# Side-chain changes in a minibinder against a DUF1491 protein

The target is a DUF1491 domain-containing protein from Hyphomicrobiales, possibly one domain of it: MRLKAGIWVSAYLRRCAVEGAYATLRRRGAEEAGAIFVVIDCLDGRQALFGPAPQSEISDDGIDRLWTRMHAEDWLDGLAVSTRLQREMAFDPDIWIVDVEDRAGRNFLDLAPGA

The starting binder has 93 residues: MEEEEKLRKFLEYAEKIRKIKEEIVELYRLIDEGKVEEAKEKIRKVGREAYRLLYNVPPEVEELPEDLLDFLEDQFVDIFLRLMELKRRAREQ

Structure prediction before any mutation:
């Protein structure tokens, strides 16, 4: 399901803008296989990191991408998120990173059950 | 003549994209009519159709100038944006 990740990211950025959240692409990854990570920044020191849910790796059409919070805490500070992303980039240099700024902490993602 | 053939292939490809957009308009109507379960199934079908079209770009179209290729990419971005919205609406109803 290797829809080109750039298409998904572009659609997601537009989705955030329609909802009034400011979203930007921090890091371009590989179009064919790059995992996409999304950082939610509440602009008050709270952040959250979302990554692909294990089950969404099975979807073959990209519109069923599911996401999971990559940490047990509801929120992390920016250093914790940055540290986790550095580890992800070290193990997979092909990842994409999207930043979303929204004071209410909205993520606009389709979350996996229990996420 | 080679350029004329490339234009013809582009227009044929663009017509397939336009038909997908027409299907998306019908999906919005299905949601508005409360036919949510029917809409869910068709969203996935339209998404697969769009993926197949994106993966099967004719070689003649791939050789077109960058601005025409950017136009095609923008159409797919719009398509997948709308499919994301439709999926969310169907799930929330």

The site centers on a target helix bearing Ile7, Trp8, Ala11, Arg14 and Arg15, with loops contributing Leu3, Ile63, Asp64 and Asp110. The binder meets it with helices 2 and 4. Each variant is made from the best design so far, called the template, and compared with it. All structures and all effects on binding are computed, not measured.

## Arginine 88 to glutamate

With arginine 88 changed to glutamate, the binder likely ranks above the template. Arg88, on helix 4, lies against target Arg15, bringing like charges together. Glu88 only grazes that residue, so relief of repulsion is a likelier explanation than a new bond. Elsewhere, binder Leu72 and Phe76 gain contact with target Met1, while binder Asp74 loses its salt bridge to target Arg14. This variant becomes the template.

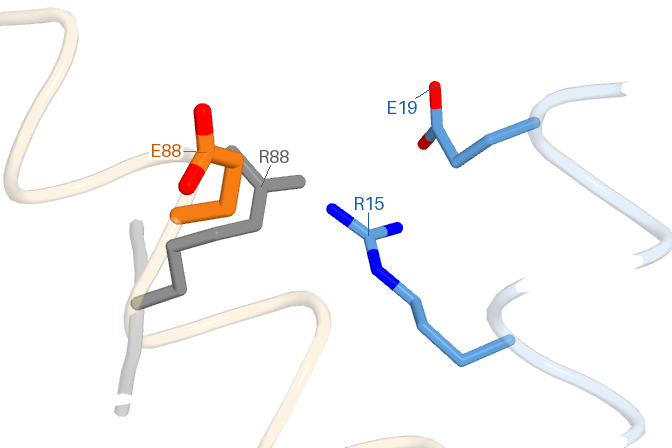
Arginine 88 to glutamate near target Arg15 and Glu19, with the old side chain gray, the new one orange and target residues blue. Only one of the repeated predictions is pictured each time, with dashes for its possible hydrogen bonds; only those that persist from model to model count as bonds in the text.

## Glutamate 73 to tryptophan

The glutamate 73 to tryptophan variant loses much of its predicted affinity. Glu73, on helix 4, rests against target Met1, and with tryptophan there the binder cannot be placed reliably. The large ring may not fit beside the start of the target chain. The template stands.

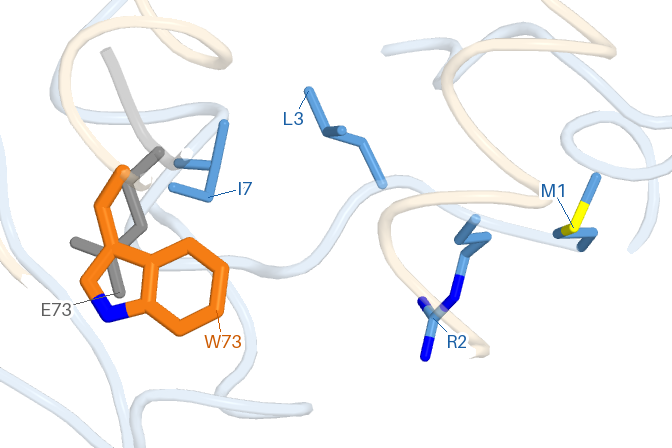
Glutamate 73 to tryptophan, with target Met1, Arg2, Leu3 and Ile7.

## Methionine 84 to glutamine, glutamate 85 to glutamine, lysine 87 to arginine and arginine 91 to isoleucine

Carrying these four changes, the binder is greatly impaired in predicted binding, and no dependable complex emerges. All lie on helix 4. In the template, Met84 contacts target Trp8, Ala11 and Tyr12, Glu85 brushes target Arg15, and Lys87 and Arg91 pair with target Asp110. Both nonpolar contact and charge pairing are disturbed, so this variant alone cannot assign the loss. It is set aside.

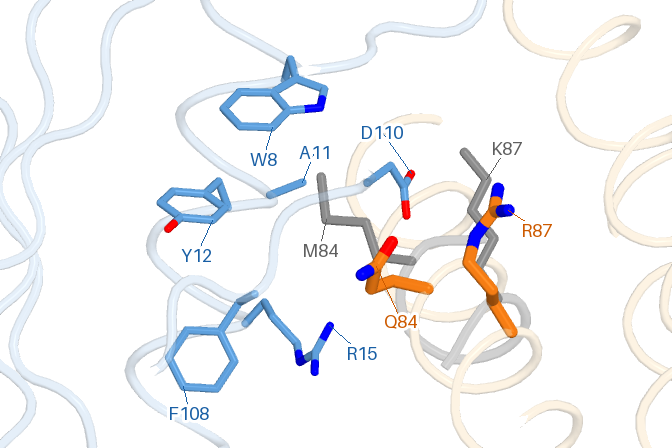
Methionine 84 to glutamine and lysine 87 to arginine, with target Trp8, Ala11, Tyr12, Arg15, Phe108 and Asp110.

## Methionine 84 to glutamine

According to the prediction, methionine 84 to glutamine alone makes the binder far worse at holding the target, again without a reliable placement. Glutamine is close to methionine in length, but its amide needs hydrogen-bond partners, which the largely nonpolar patch of target Trp8, Ala11 and Tyr12 probably fails to supply. This change is enough to account for the preceding loss, though it does not clear the other three. Met84 stays.

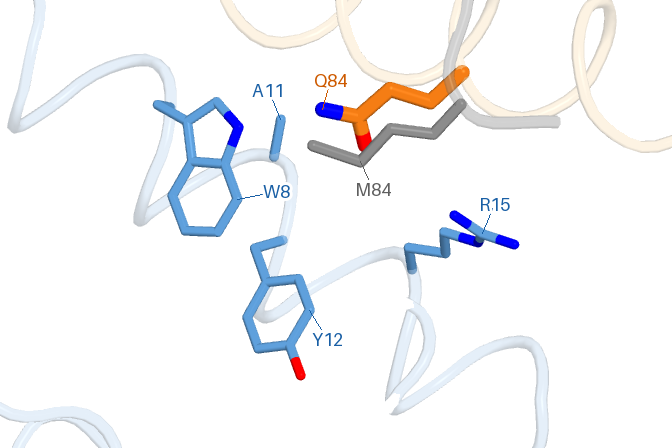
Methionine 84 to glutamine, with target Trp8, Ala11, Tyr12 and Arg15.

## Methionine 84 to aspartate

If you change methionine 84 to aspartate, predicted binding drops steeply, and the bound arrangement is left uncertain. Aspartate is shorter than methionine and costly to strip of water. Together with glutamine, it suggests that this patch needs a hydrophobic partner. The template is kept.

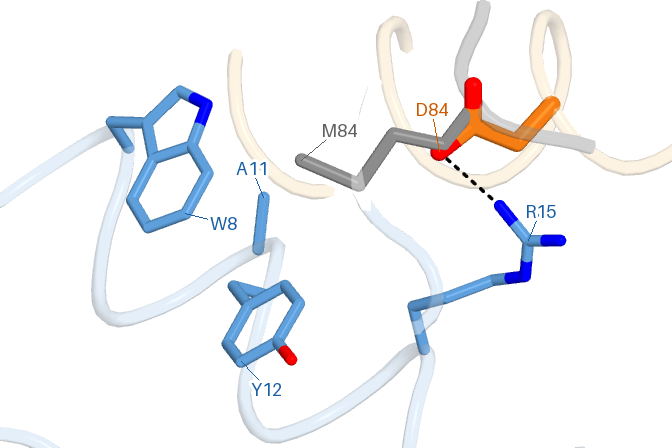
Methionine 84 to aspartate, with target Trp8, Ala11, Tyr12 and Arg15.

## Valine 77 to arginine

With valine 77 changed to arginine, the binder likely ranks far below the template. Val77, on helix 4, nestles among target Ile7, Ser10, Ala11 and Arg14, whereas the variant has no trustworthy placement. Arginine probably crowds this close contact and brings positive charge toward target Arg14. The change is dropped.

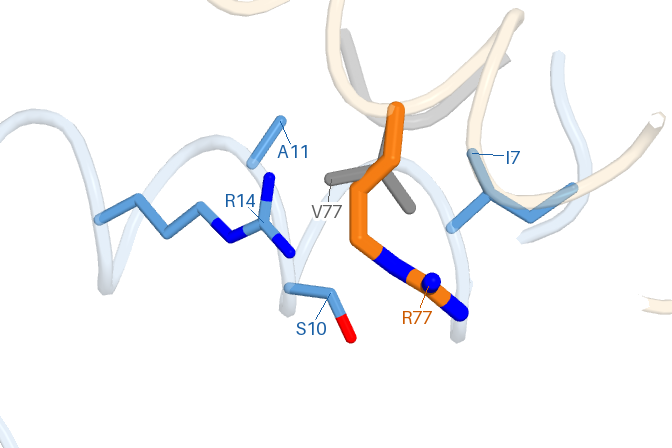
Valine 77 to arginine, with target Ile7, Ser10, Ala11 and Arg14.

## Glutamate 62 to aspartate

The glutamate 62 to aspartate variant roughly keeps its predicted affinity. This helix 3 position only skims target Met1 with either side chain, so shortening it while keeping the charge plausibly matters little. Binder Tyr51 picks up contact with target Gly62, to no evident benefit. The template remains.

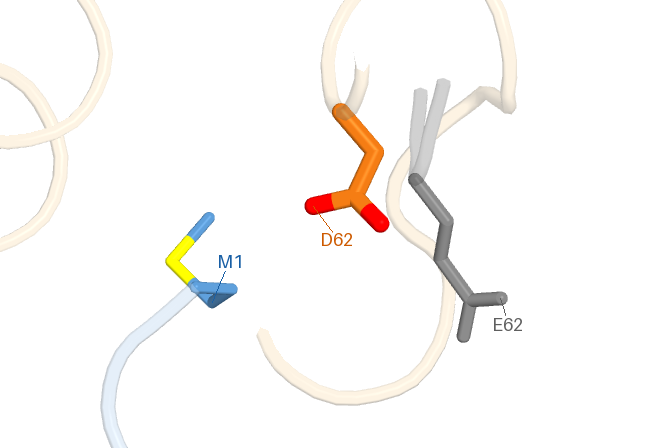
Glutamate 62 to aspartate, with target Met1.

## Arginine 48 to valine

Carrying arginine 48 to valine, the binder is essentially unchanged in predicted binding. On helix 2, Arg48 leans on target Ile63, while Val48 meets target Asp61 instead. Binder Tyr51 gains target Gly62, and binder Val57, Leu72 and Phe76 lose target Met1. These contacts appear to be exchangeable at little cost. The change is not adopted.

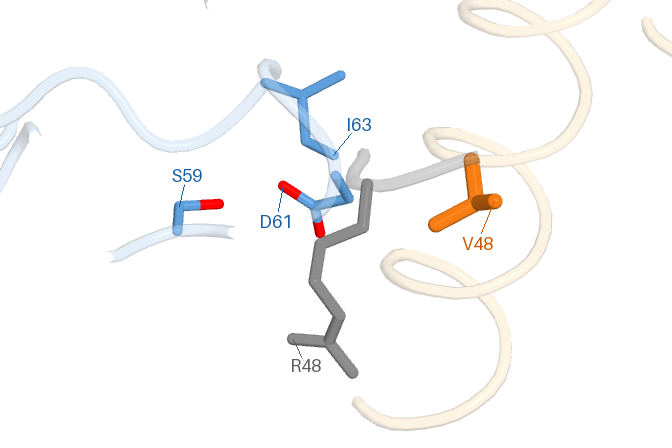
Arginine 48 to valine, with target Ser59, Asp61 and Ile63.

## Aspartate 74 to glutamate and leucine 81 to glutamine

According to the prediction, these two helix 4 changes make the binder far better at holding the target. Asp74 has no steady partner in the template, but Glu74, one carbon longer, forms a salt bridge with target Arg14. Gln81 keeps the leucine's contacts with target Arg14 and Arg15 and adds Ala11. An amide may suit this spot between charged side chains.

The binder also shifts on the target. Its Tyr51 settles against target Met1, Arg2 and Leu3, while its Leu54 leaves target Lys4 and its Val57 and Leu72 leave target Met1. Neither change is tested alone, so the credit belongs to the pair. This variant becomes the template.

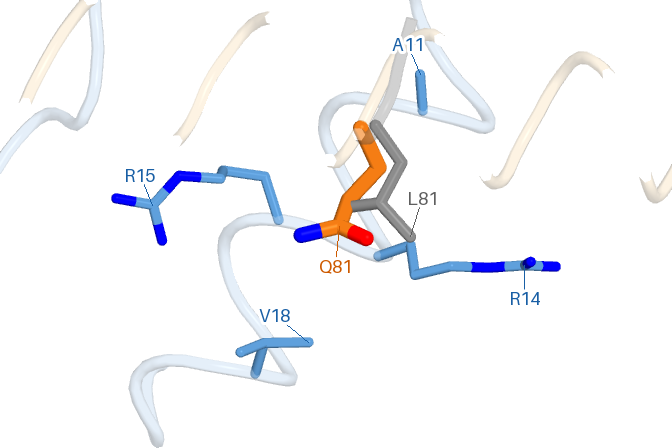
Leucine 81 to glutamine, with target Ala11, Arg14, Arg15 and Val18.

## Lysine 87 to asparagine

If you change lysine 87 to asparagine, predicted binding falls sharply, and no convincing complex forms. In the current template, Lys87 on helix 4 lies against target Asp64 and makes a salt bridge with it. Asparagine has neither the charge nor the reach, which probably explains the loss. Lys87 is retained.

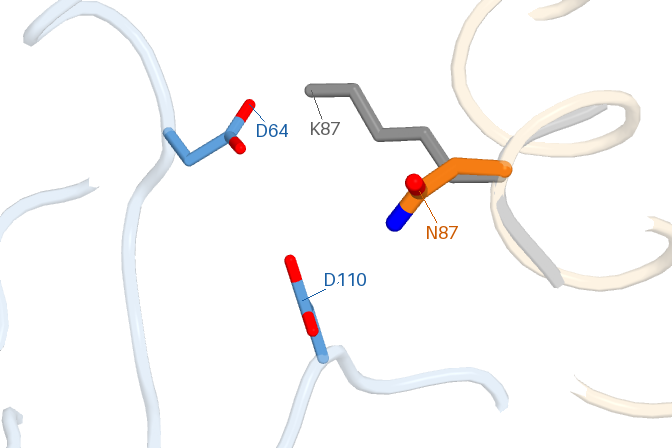
Lysine 87 to asparagine, laid onto the template's pose, with target Asp64 and Asp110.

## Leucine 54 to lysine, tyrosine 55 to glutamine, phenylalanine 80 to leucine and glutamate 88 to valine

With these four changes, the binder likely ranks far below the template. On helix 2, Lys54 keeps only a trace of the leucine's contact with target Ile7. Gln55 gives up the tyrosine's hold on target Leu3 and Lys4, including a hydrogen bond to the Lys4 backbone. On helix 4, Leu80 still meets target Leu3 and adds Ile63, but Val88 cannot make the salt bridge that Glu88 now forms with target Arg15.

A new bridge from binder Asp78 to target Arg14 evidently does not compensate. No single change can be blamed, and none is carried forward.

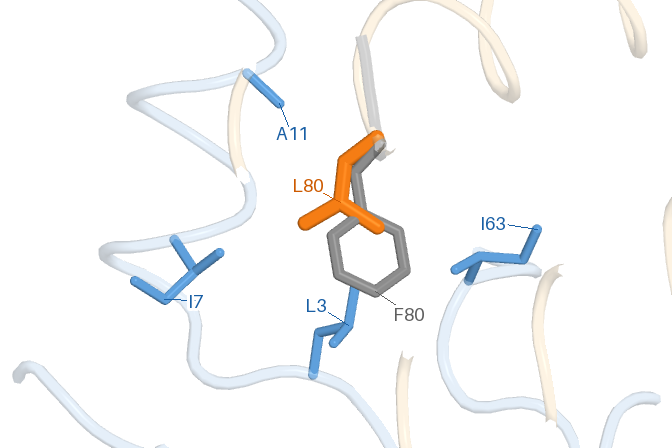
Phenylalanine 80 to leucine, with target Leu3, Ile7, Ala11 and Ile63.

## Tyrosine 51 to glutamate, aspartate 78 to serine, phenylalanine 80 to lysine and arginine 91 to glutamate

This variant suffers a large loss of predicted affinity and cannot be placed with confidence. Charged groups replace Tyr51, which covers target Met1, Arg2 and Leu3, and Phe80, which also meets Leu3. Glu91 turns a salt bridge with target Asp110 into a potential repulsion. Binder Asp78 has only a glancing contact with target Arg14 to lose. The causes cannot be separated, and the template stands.

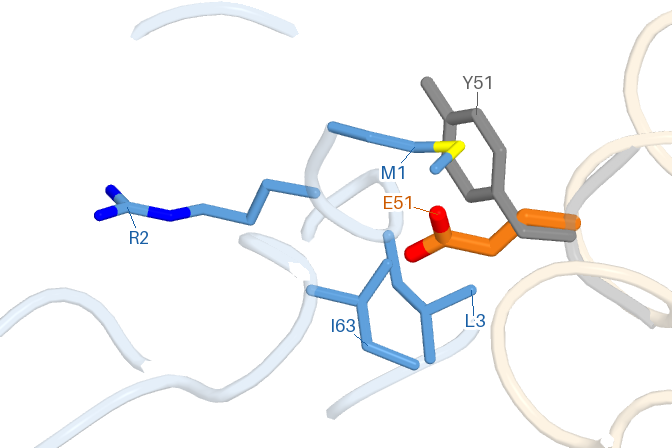
Tyrosine 51 to glutamate, laid onto the template's pose, with target Met1, Arg2, Leu3 and Ile63.

## Tyrosine 51 to glutamate, valine 77 to aspartate, phenylalanine 80 to lysine and glutamine 81 to aspartate

Carrying these changes, the binder is severely impaired in predicted binding, with no reliable placement. Both aromatic rings again disappear from around target Leu3. The aspartates might seem to complement target Arg14 and Arg15, but Val77 and Gln81 also lie against target Ala11, where burying a charge is probably costly. Individual effects remain unknown, and the set is discarded.

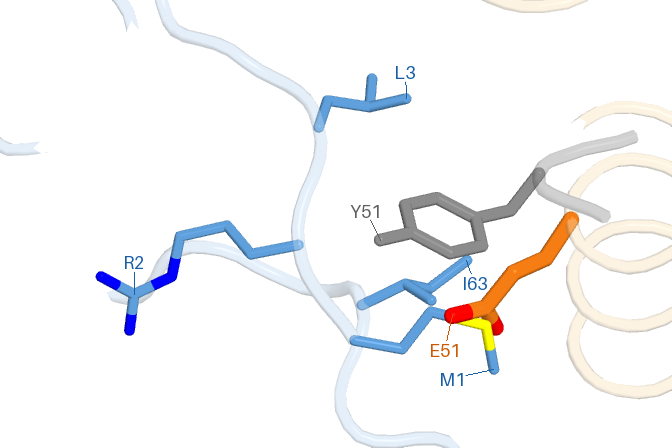
Tyrosine 51 to glutamate, laid onto the template's pose, with target Met1, Arg2, Leu3 and Ile63.

## Tyrosine 51 to phenylalanine, leucine 54 to methionine, glutamine 81 to phenylalanine and glutamate 88 to valine

According to the prediction, these changes make the binder much worse at holding the target. Phe51 leaves the start of the target chain for target Asp60 and Asp61, and Val88 forfeits the salt bridge to target Arg15. Binder Phe80 loses target Leu3, and binder Val77 loses target Arg14.

There are new contacts too: Met54 adds target Lys4 to Ile7, and Phe81 extends to target Val18. Added hydrophobic contact does not appear to offset the losses, though no change is isolated. The template is kept.

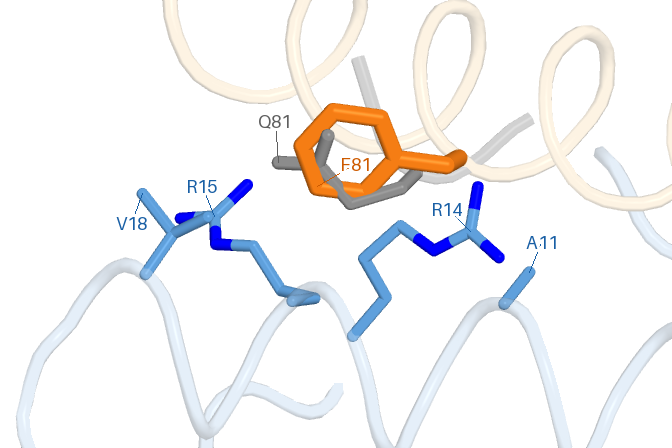
Glutamine 81 to phenylalanine, with target Ala11, Arg14, Arg15 and Val18.

## Valine 77 to glutamate and lysine 87 to histidine

If you make these two changes, predicted binding goes far down, and the complex is no longer well defined. Glu77 puts a charge where valine meets target Ser10, Ala11 and Arg14. Histidine, shorter than lysine and mostly neutral, is a poor substitute in the bridge to target Asp64. Either could be responsible, and neither is kept.

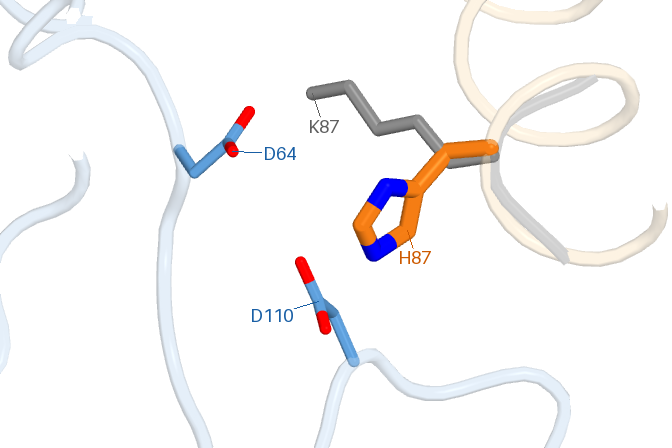
Lysine 87 to histidine, laid onto the template's pose, with target Asp64 and Asp110.

## Methionine 1 to serine, alanine 14 to leucine, arginine 52 to asparagine and valine 77 to isoleucine

With these four changes, the binder likely ranks above the template. Binder positions 1, in a loop, and 14, on helix 1, have no steady target contact before or after, and Asn52 on helix 2 just reaches target Met1. Ile77 meets the same target residues as valine: Ser10, Ala11 and Arg14. Its extra carbon may fill the space better, but the contacts do not explain the gain, and no change is isolated. All four are carried forward.

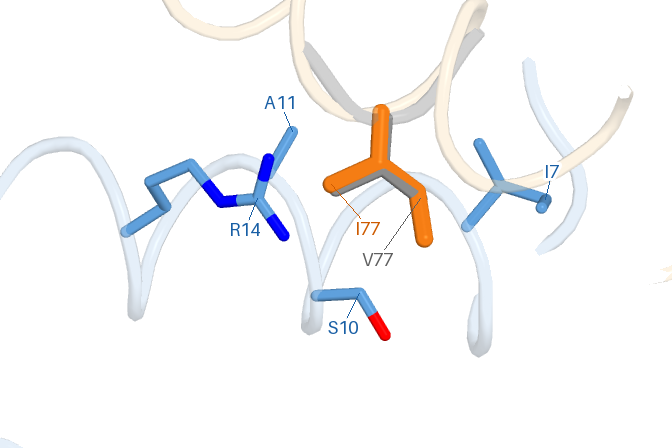
Valine 77 to isoleucine, with target Ile7, Ser10, Ala11 and Arg14.

## The resulting design

This last variant is the best overall, with a confidently modeled interface and far better predicted binding than the start. It combines Ser1, Leu14, Asn52, Glu74, Ile77, Gln81 and Glu88.

Its sequence is: SEEEEKLRKFLEYLEKIRKIKEEIVELYRLIDEGKVEEAKEKIRKVGREAYNLLYNVPPEVEELPEDLLDFLEEQFIDIFQRLMELKERAREQ

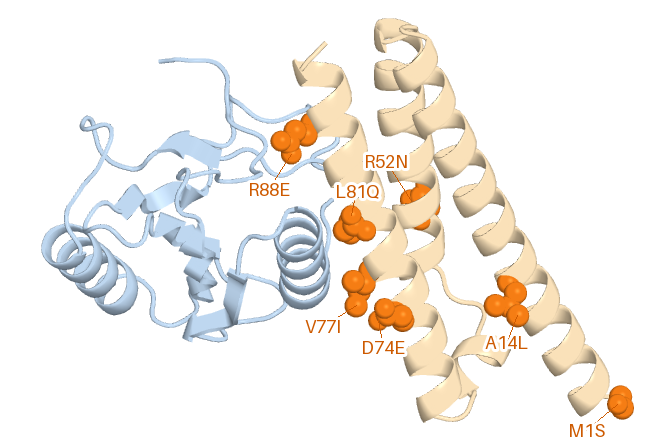
The whole final complex, with the target pale blue, the binder pale orange and side chains that differ from the start as orange spheres.

## What the target wants from a binder

The predictions favor a nonpolar center on binder helix 4, with methionine at 84 against target Trp8, Ala11 and Tyr12, and valine or isoleucine at 77 against target Ser10 and Ala11. Around it they favor complementary charges: Glu74 and Glu88 for target Arg14 and Arg15, Lys87 for target Asp64 and Asp110, and Arg91 for Asp110. The best design also has neutral Gln81 between the target arginines, and aromatic Tyr51, Tyr55 and Phe80 around target Leu3, although these are changed only in combinations.

The predictions disfavor polar residues at binder position 84, charges at 77, tryptophan at 73, a positive charge at 88, and a short, neutral side chain at 87. Positions 48 and 62 tolerate the changes tried but gain nothing from them.